# Fitting a minibinder to cystathionine beta-lyase

How can a small helical protein cover a surface that is oily in some places and charged in others? This site on a bacterial cystathionine beta-lyase mixes aromatic rings, arginines and exposed backbone. A binder has to bury the greasy parts without leaving the polar ones short of partners.

Target sequence, possibly one domain of the enzyme: MNVLSMHALIGAYSSDGRVWMEELKKVLESNINLVYSFFQNEVQGVSLRKPEGTYVVVPNFENWCKVHGRTFDELLRSGVEVGVLWRDGRQFHIPYGIRLALGLPTQKLEEVLHRLKQYVL

Starting binder, with 68 residues and three helices: SREAWEALLLELIDYYPENRDSMTPEDAEALVDRLEVVLDYFVNEGDLDMATIVEGVIDHIEYQFGLN

Modelled complex:
Amino acid sequence: MNVLSMHALIGAYSSDGRVWMEELKKVLESNINLVYSFFQNEVQGVSLRKPEGTYVVVPNFENWCKVHGRTFDELLRSGVEVGVLWRDGRQFHIPYGIRLALGLPTQKLEEVLHRLKQYVL
Amino acid sequence: SREAWEALLLELIDYYPENRDSMTPEDAEALVDRLEVVLDYFVNEGDLDMATIVEGVIDHIEYQFGLN
Repeated sequence: MNVLSMHALIGAYSSDGRVWMEELKKVLESNINLVYSFFQNEVQGVSLRKPEGTYVVVPNFENWCKVHGRTFDELLRSGVEVGVLWRDGRQFHIPYGIRLALGLPTQKLEEVLHRLKQYVL
Repeated sequence: SREAWEALLLELIDYYPENRDSMTPEDAEALVDRLEVVLDYFVNEGDLDMATIVEGVIDHIEYQFGLN
């Protein structure tokens, strides 16, 4: 994440906006780390590299879909069916990428990852 | 213009914490719709750090108002 860009944007916020955005940023950083750990340690066949201080987190499910004989659309649908907040990553130019919602409490994200592991992946 | 998009983002971010307690789910959906336009701008510009922040804001509002 570009620290100078974030500080410039944060400095232009009102006091309430600044406080809220700092709290959200801390939650996002924690949740990003949690997602990297999950896909690195608990799931097979999903590509996600831990970036050094950067940006959009979009796990790539290409190999997973191939190994399990499932289409990308079937995978997307299966997560939604168990209440997982995730979006097609093709918007970010990552075929077979799916973005998990990260702007939520960490405990809720842990529930999402548990559902993914138990029911989808 | 990038400055106009950043100004819109700041307006939306400053609006939310002071008004969230009086917002209906319909108000929240309208706010998310405006943020989605801002998100598309930053994605298309290739500014993925800003896109991550905007998407995090969207995620938060959707979670708070049960929009997903």

Every structure and binding outcome here is computed, and nothing has been measured. Each step makes one or more swaps in the running best, which is initially the starting binder.

## Step 1: V43Y and H60K

Binder Val43 rests against target Phe92. Binder His60 lies on target Trp20 and makes a backbone hydrogen bond with target Gly103. Do these swaps weaken or strengthen predicted binding?

Prediction: They weaken it greatly.

The variant cannot be placed with confidence, so its contacts are unknown. Tyrosine's bulk or lysine's charge may fit poorly beside the target's rings.

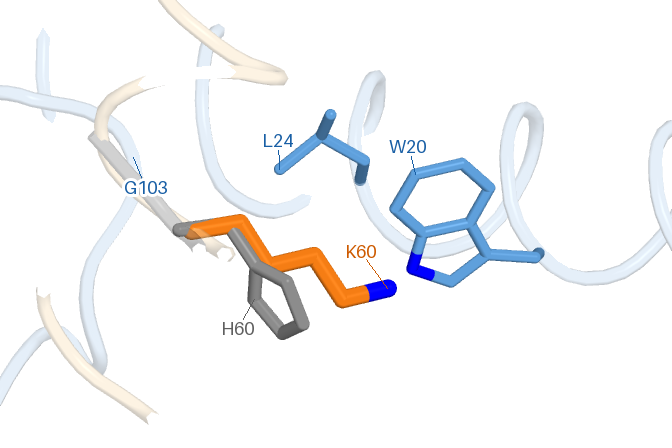
H60K laid onto the earlier pose near target Trp20, Leu24 and Gly103, with the old side chain gray, the new one orange and target residues blue. Dashes in these pictures mark polar contacts in a single prediction; some don't hold up in repeat predictions, and the text doesn't count them.

## Step 2: L48I, I58Q and N68R

Binder Leu48 contacts target Tyr55, binder Ile58 grazes target Arg87, and the binder's terminal Asn68 meets target Leu85. What do the swaps do to predicted affinity?

Prediction: They lower it.

No reliable pose emerges. An added positive charge near target Arg87 could be unwelcome, but there are no contacts to confirm this.

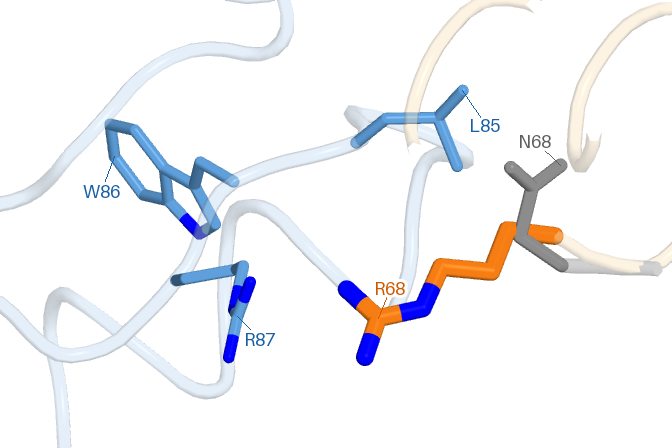
N68R with target Leu85, Trp86 and Arg87.

## Step 3: M50F, D59Q and Y63N

Binder Met50 touches target Leu9. Binder Asp59 pairs with target Arg99 and hydrogen-bonds to the backbone of target Leu102 and Gly103, while binder Tyr63 covers target Leu104, Pro105 and Lys108. Is predicted binding lost?

Prediction: Yes, it declines sharply.

The placement is again uncertain. Giving up both a charge and a broad ring along one target loop is a plausible cause.

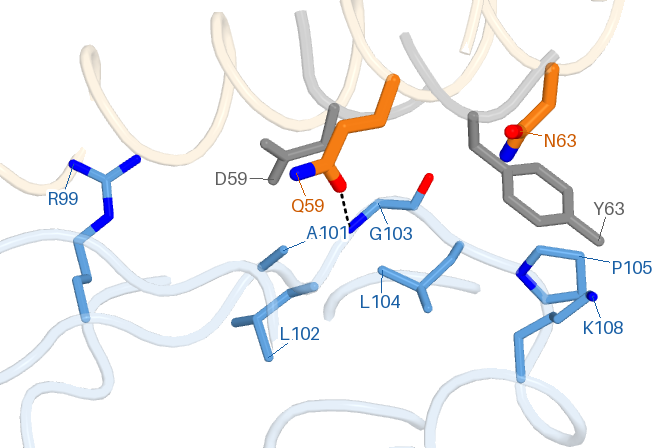
D59Q and Y63N with target Arg99, Ala101 through Pro105, and Lys108.

## Step 4: L39F

Binder Leu39, in the second helix, only brushes target Gln91. Could phenylalanine give a tighter modelled hold?

Prediction: Yes, a much tighter one.

Binder Phe39 settles against target Gln91 and Phe92, probably because its larger, flat side chain covers surface that leucine could not. The pose also shifts, moving the binder's first helix from target Tyr13 toward Gly17 and Arg18. This single swap earns the credit and enters the running best.

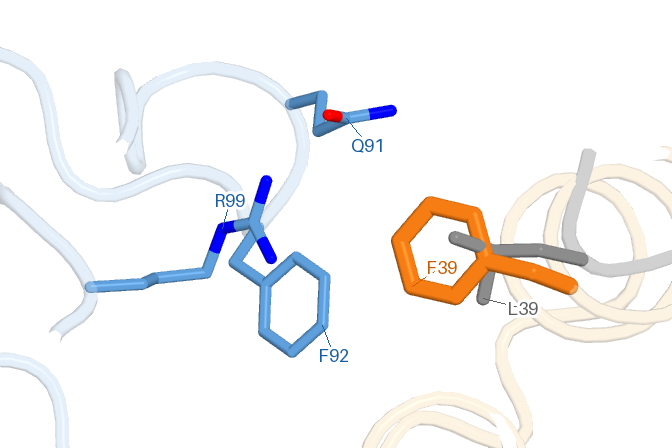
L39F with target Gln91, Phe92 and Arg99.

## Step 5: E11K, L48P and E55Q

Binder Glu11 has no lasting target contact. Binder Leu48 now leans on target Phe92, and binder Glu55 forms salt bridges with target Arg87 and Arg99. Is this variant expected to hold on more tightly?

Prediction: Seemingly not; its grip loosens greatly.

The pose shifts, binder Pro48 meets target Thr54, and binder Lys11 stays off the interface. Binder Gln55 touches target Arg99 and hydrogen-bonds to the target's Leu100 backbone, but a neutral amide cannot form salt bridges. That loss probably matters, though proline may also disturb the helix.

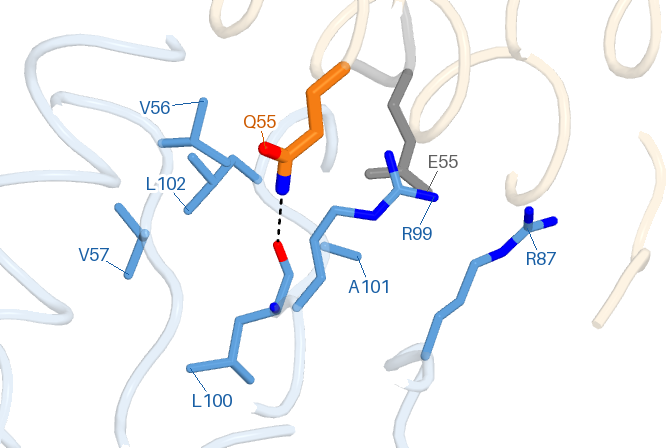
E55Q with target Arg87, Arg99 and Leu100.

## Step 6: A4V and G56S

Binder Ala4 makes no steady contact, and binder Gly56 skims target Leu24, Leu28 and Gly103. Suppose we need predicted binding at least as good as the running best. Does this variant clear that bar?

Prediction: No, it falls far short.

Binder Val4 stays clear of the target, while binder Ser56 presses on target Leu28. Binder Asp59 loses its hydrogen bond to target Gly103. Even a small side chain may prop the helix away here, although valine could also make the first helix less stable.

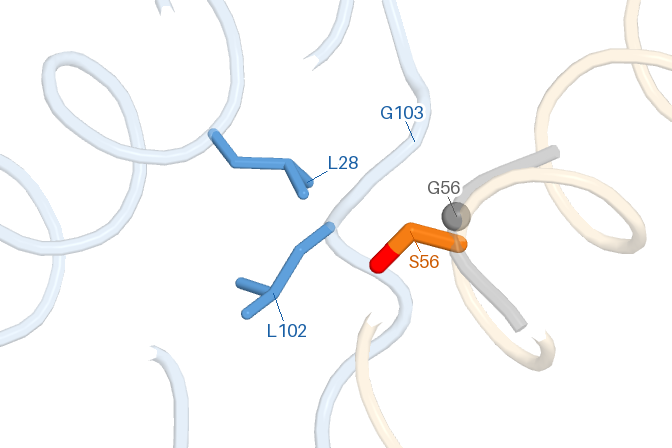
G56S with target Leu28, Leu102 and Gly103.

## Step 7: D49N and V57A

Binder Asp49 hydrogen-bonds to target Thr54 and the backbone of target Tyr55. Binder Val57 sits against target Trp20 and Leu24. Does the pair weaken or strengthen modelled binding?

Prediction: It strengthens it.

Binder Asn49 keeps those hydrogen bonds, and binder Ala57 retains only target Trp20. Binder Ile61 now reaches that ring too, and binder Pro17 meets target Asp16. Alanine may let the helix nestle closer, and a neutral amide may be cheaper to bury than an acid. Both swaps join the running best, their separate effects unknown.

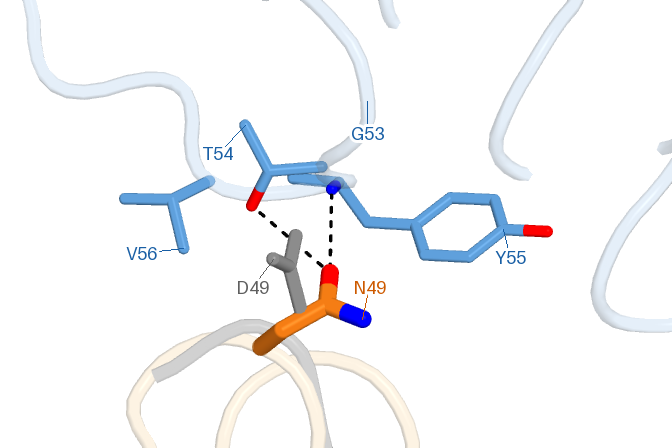
D49N with target Gly53, Thr54, Tyr55 and Val56.

## Step 8: G56M, A57Y and H60N

Binder Gly56 lies just off target Leu24, Leu28 and Gly103. Binder Ala57 and His60 share target Trp20, and His60 also bonds to target Gly103. What happens to computed affinity?

Prediction: It drops steeply.

Binder Met56 reaches target Leu28, Leu102 and Gly103, binder Tyr57 adds target Leu24, and binder Asn60 adds a hydrogen bond to target Gly103. Yet binder Asp59 loses its bond to that glycine, as it did with G56S. The extra contacts probably reflect crowding.

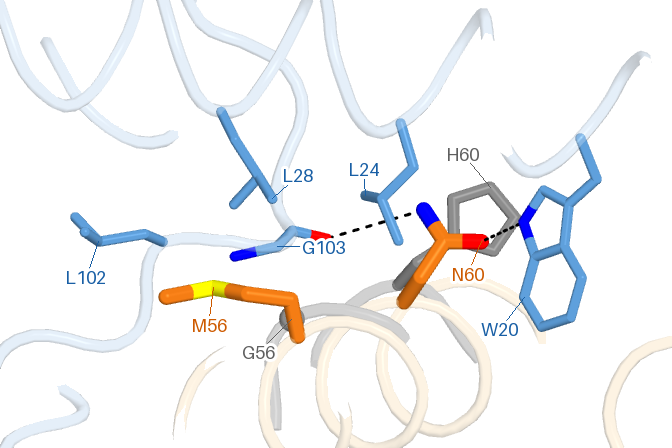
G56M and H60N with target Trp20, Leu24, Leu28, Leu102 and Gly103.

## Step 9: E55R and I61M

Binder Glu55 bridges target Arg87 and Arg99, and binder Ile61 touches target Trp20. Do the swaps cost predicted binding?

Prediction: Yes, a great deal.

Binder Arg55 puts a positive charge beside target Arg99, binder Met61 hardly reaches target Trp20, and the pose moves. Replacing attraction with repulsion is the likeliest explanation.

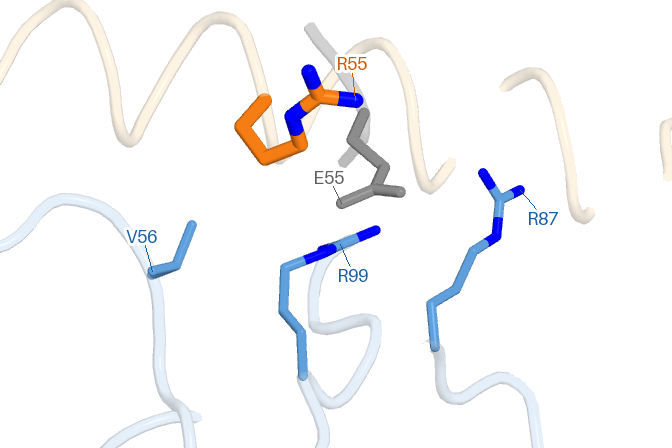
E55R with target Val56, Arg87 and Arg99.

## Step 10: E55D, A57V and H60M

These swaps alter binder Glu55, which pairs with target Arg87 and Arg99, and binder Ala57 and His60, which flank target Trp20. Could they tighten the modelled hold?

Prediction: No, it is far looser.

Binder Asp55 keeps both salt bridges, so lost charge is not the explanation. Binder Val57 and Met60 still touch target Trp20, but the backbone bond to target Gly103 disappears, as does binder Ile61's contact with the ring. The helix may be seated less snugly.

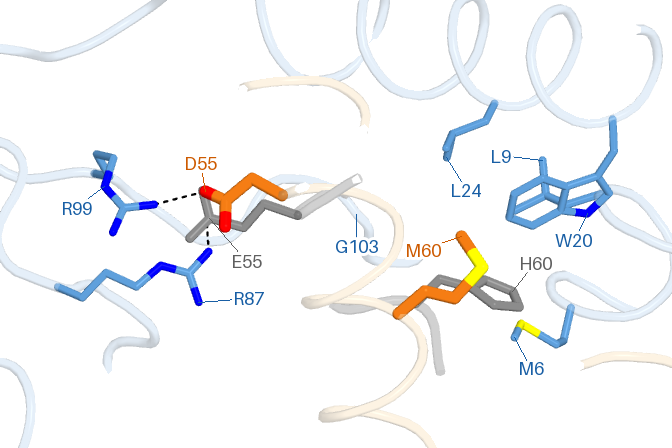
H60M and E55D with target Trp20, Arg87, Arg99 and Gly103.

## Step 11: F39M, E55I and N68V

Binder Phe39 contacts target Phe92, binder Glu55 holds the two target arginines, and binder Asn68 touches target Leu85. Is this variant predicted to grip more tightly?

Prediction: Seemingly not; it grips much less well.

Binder Met39 only skims target Gln91, and binder Val68 scarcely meets target Leu85 and Arg87. Binder Ile55 lies against target Phe92 and Arg99, but nonpolar contact probably cannot repay the lost salt bridges and ring pairing.

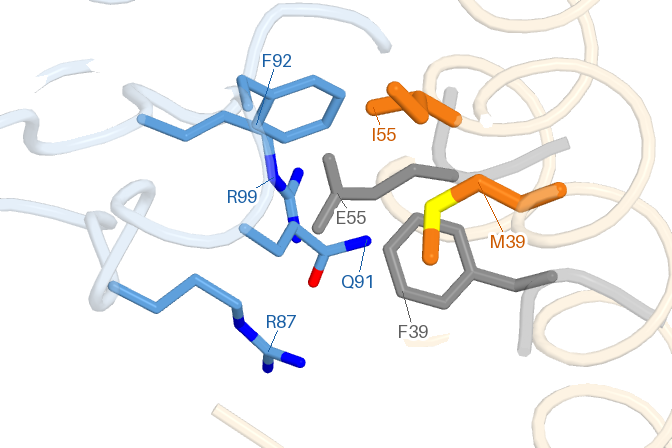
E55I and F39M with target Arg87, Gln91, Phe92 and Arg99.

## Step 12: Y16F, F39Q and Y63G

Binder Tyr16 lies on target Trp20, binder Phe39 on target Phe92, and binder Tyr63 across target Leu104, Pro105 and Lys108. Does the variant at least match the running best in predicted binding?

Prediction: No, it misses by a wide margin.

No dependable pose is found. Removing two interface rings, one in favor of helix-destabilizing glycine, probably matters more than trimming a hydroxyl from the third.

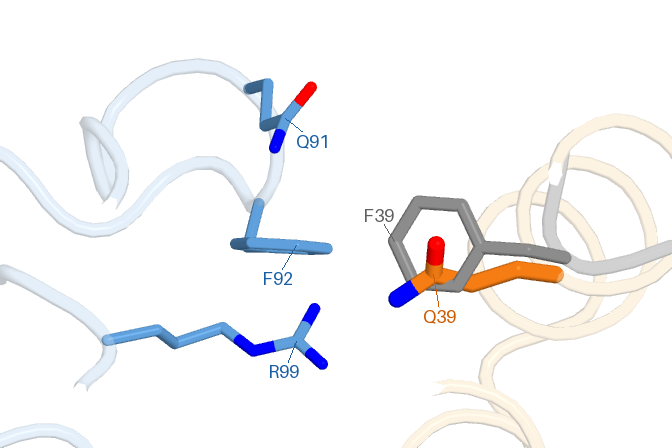
F39Q with target Gln91, Phe92 and Arg99.

## Step 13: P17S, L48Q and E55R

Binder Pro17 touches target Asp16 and Trp20, binder Leu48 touches target Phe92, and binder Glu55 pairs with target Arg87 and Arg99. Does computed binding weaken or strengthen?

Prediction: It weakens greatly.

In a shifted pose, binder Ser17 and Gln48 hydrogen-bond to the backbone of target Ser15 and Gly53, respectively. Binder Arg55 again faces target Arg99, and binder Phe39 leaves target Phe92. The new bonds apparently cannot offset the repulsion and lost packing.

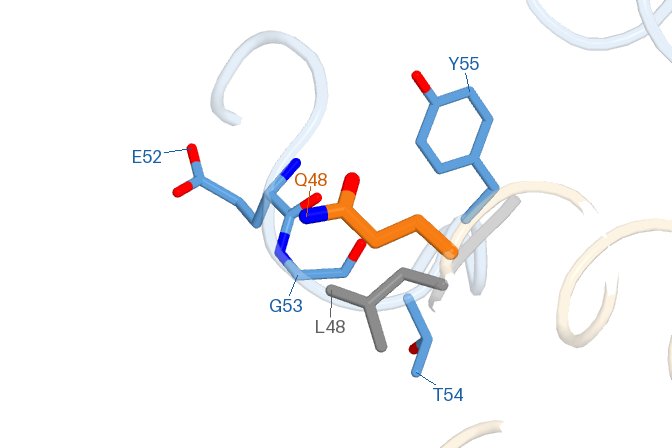
L48Q near target Glu52, Gly53, Thr54 and Tyr55, with the old binder laid onto the new pose.

## Step 14: F39V and E55D

Binder Phe39 meets target Phe92, beside binder Glu55 and its salt bridges to target Arg87 and Arg99. What do two shorter side chains do to predicted affinity?

Prediction: They lower it.

Binder Val39 still touches target Phe92, but binder Asp55 pairs only with target Arg99. Aspartate reached both arginines in step 10, so it may simply span them less dependably than glutamate. Valine also offers less surface than a ring.

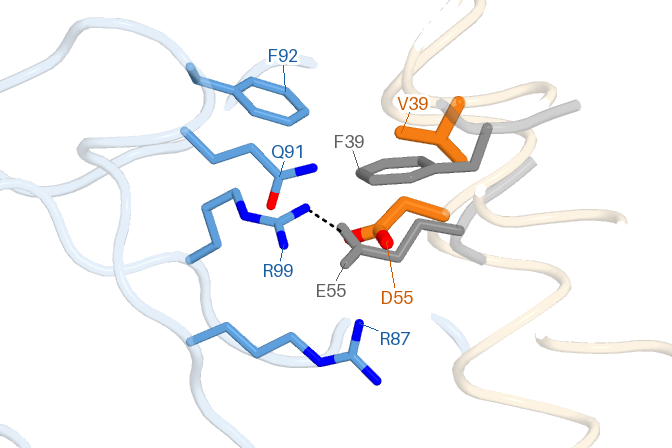
E55D and F39V with target Arg87, Gln91, Phe92 and Arg99.

## Step 15: D14N, P17V and E18K

Binder Asp14 grazes target Gly17 and Arg18, binder Pro17 contacts target Asp16 and Trp20, and binder Glu18 sits near target Asp16. Is modelled binding lost?

Prediction: No, it improves.

Binder Asn14 hydrogen-bonds to the backbone of target Gly17, and binder Val17 keeps target Trp20. Binder Lys18 finds no steady partner, so any benefit there probably comes from removing repulsion between two acids. No swap can be credited alone, and all three enter the running best.

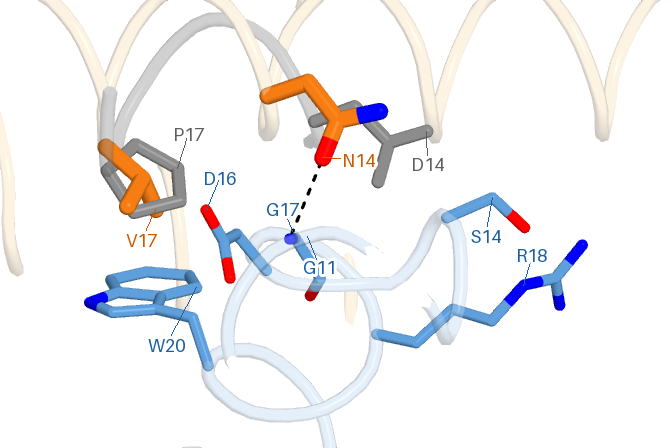
P17V and D14N with target Asp16, Gly17, Arg18 and Trp20.

## Step 16: N49D and A51I

Binder Asn49 hydrogen-bonds to target Thr54 and the backbone of target Tyr55, while binder Ala51 just reaches target Phe92. Could these swaps give a tighter predicted hold?

Prediction: No, a looser one.

Binder Asp49 keeps target Tyr55 but loses the Thr54 bond. Binder Ile51 gains target Phe92 as binder Leu48 loses it, suggesting that the two compete for space. The result also fits a preference for a neutral residue at binder position 49, without proving it.

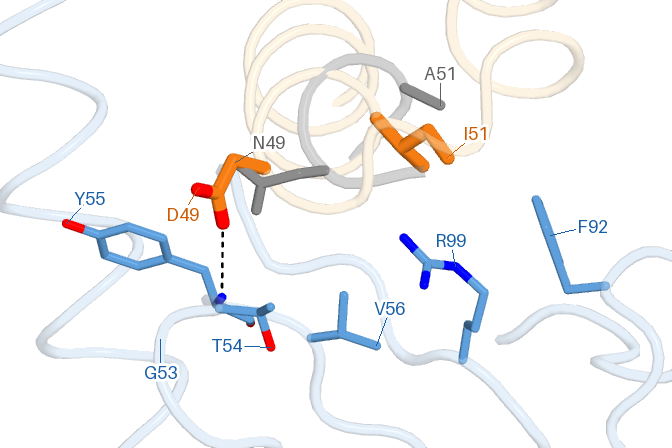
N49D and A51I with target Thr54, Tyr55 and Phe92.

## What this target wants from a binder

The best design overall comes from step 15. It carries D14N, P17V, E18K, L39F, D49N and V57A, has a confidently modelled interface, and is predicted to bind far better than the start.

Final sequence: SREAWEALLLELINYYVKNRDSMTPEDAEALVDRLEVVFDYFVNEGDLNMATIVEGAIDHIEYQFGLN

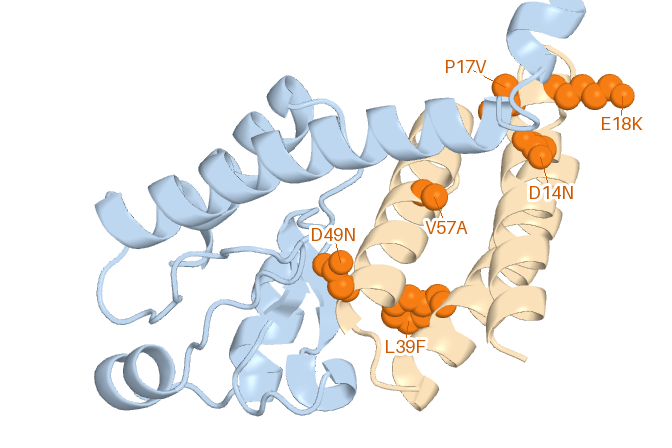
The whole final complex, with the target pale blue, the binder pale orange and side chains that differ from the start as orange spheres.

The predictions most clearly favor phenylalanine at binder position 39, against target Gln91 and Phe92, with binder Leu48 alongside. The remaining preferences rest on combined swaps and are less certain.

Target Arg87 and Arg99 appear to want acids: glutamate at binder position 55, and aspartate at 59, which also bonds to the target's backbone at Leu102 and Gly103. Binder His60 and Tyr63 line the same loop. Target Trp20 is surrounded by binder Ile13, Tyr16, Val17, Ala57 and His60, and the models favor very small residues at binder positions 56 and 57. Neutral amides at binder positions 14 and 49 suit the target's backbone at Gly17 and Tyr55.

The predictions argue against a positive or neutral residue at binder position 55, an acid facing target Asp16, extra bulk where the third helix runs close to the target, and the loss of interface rings.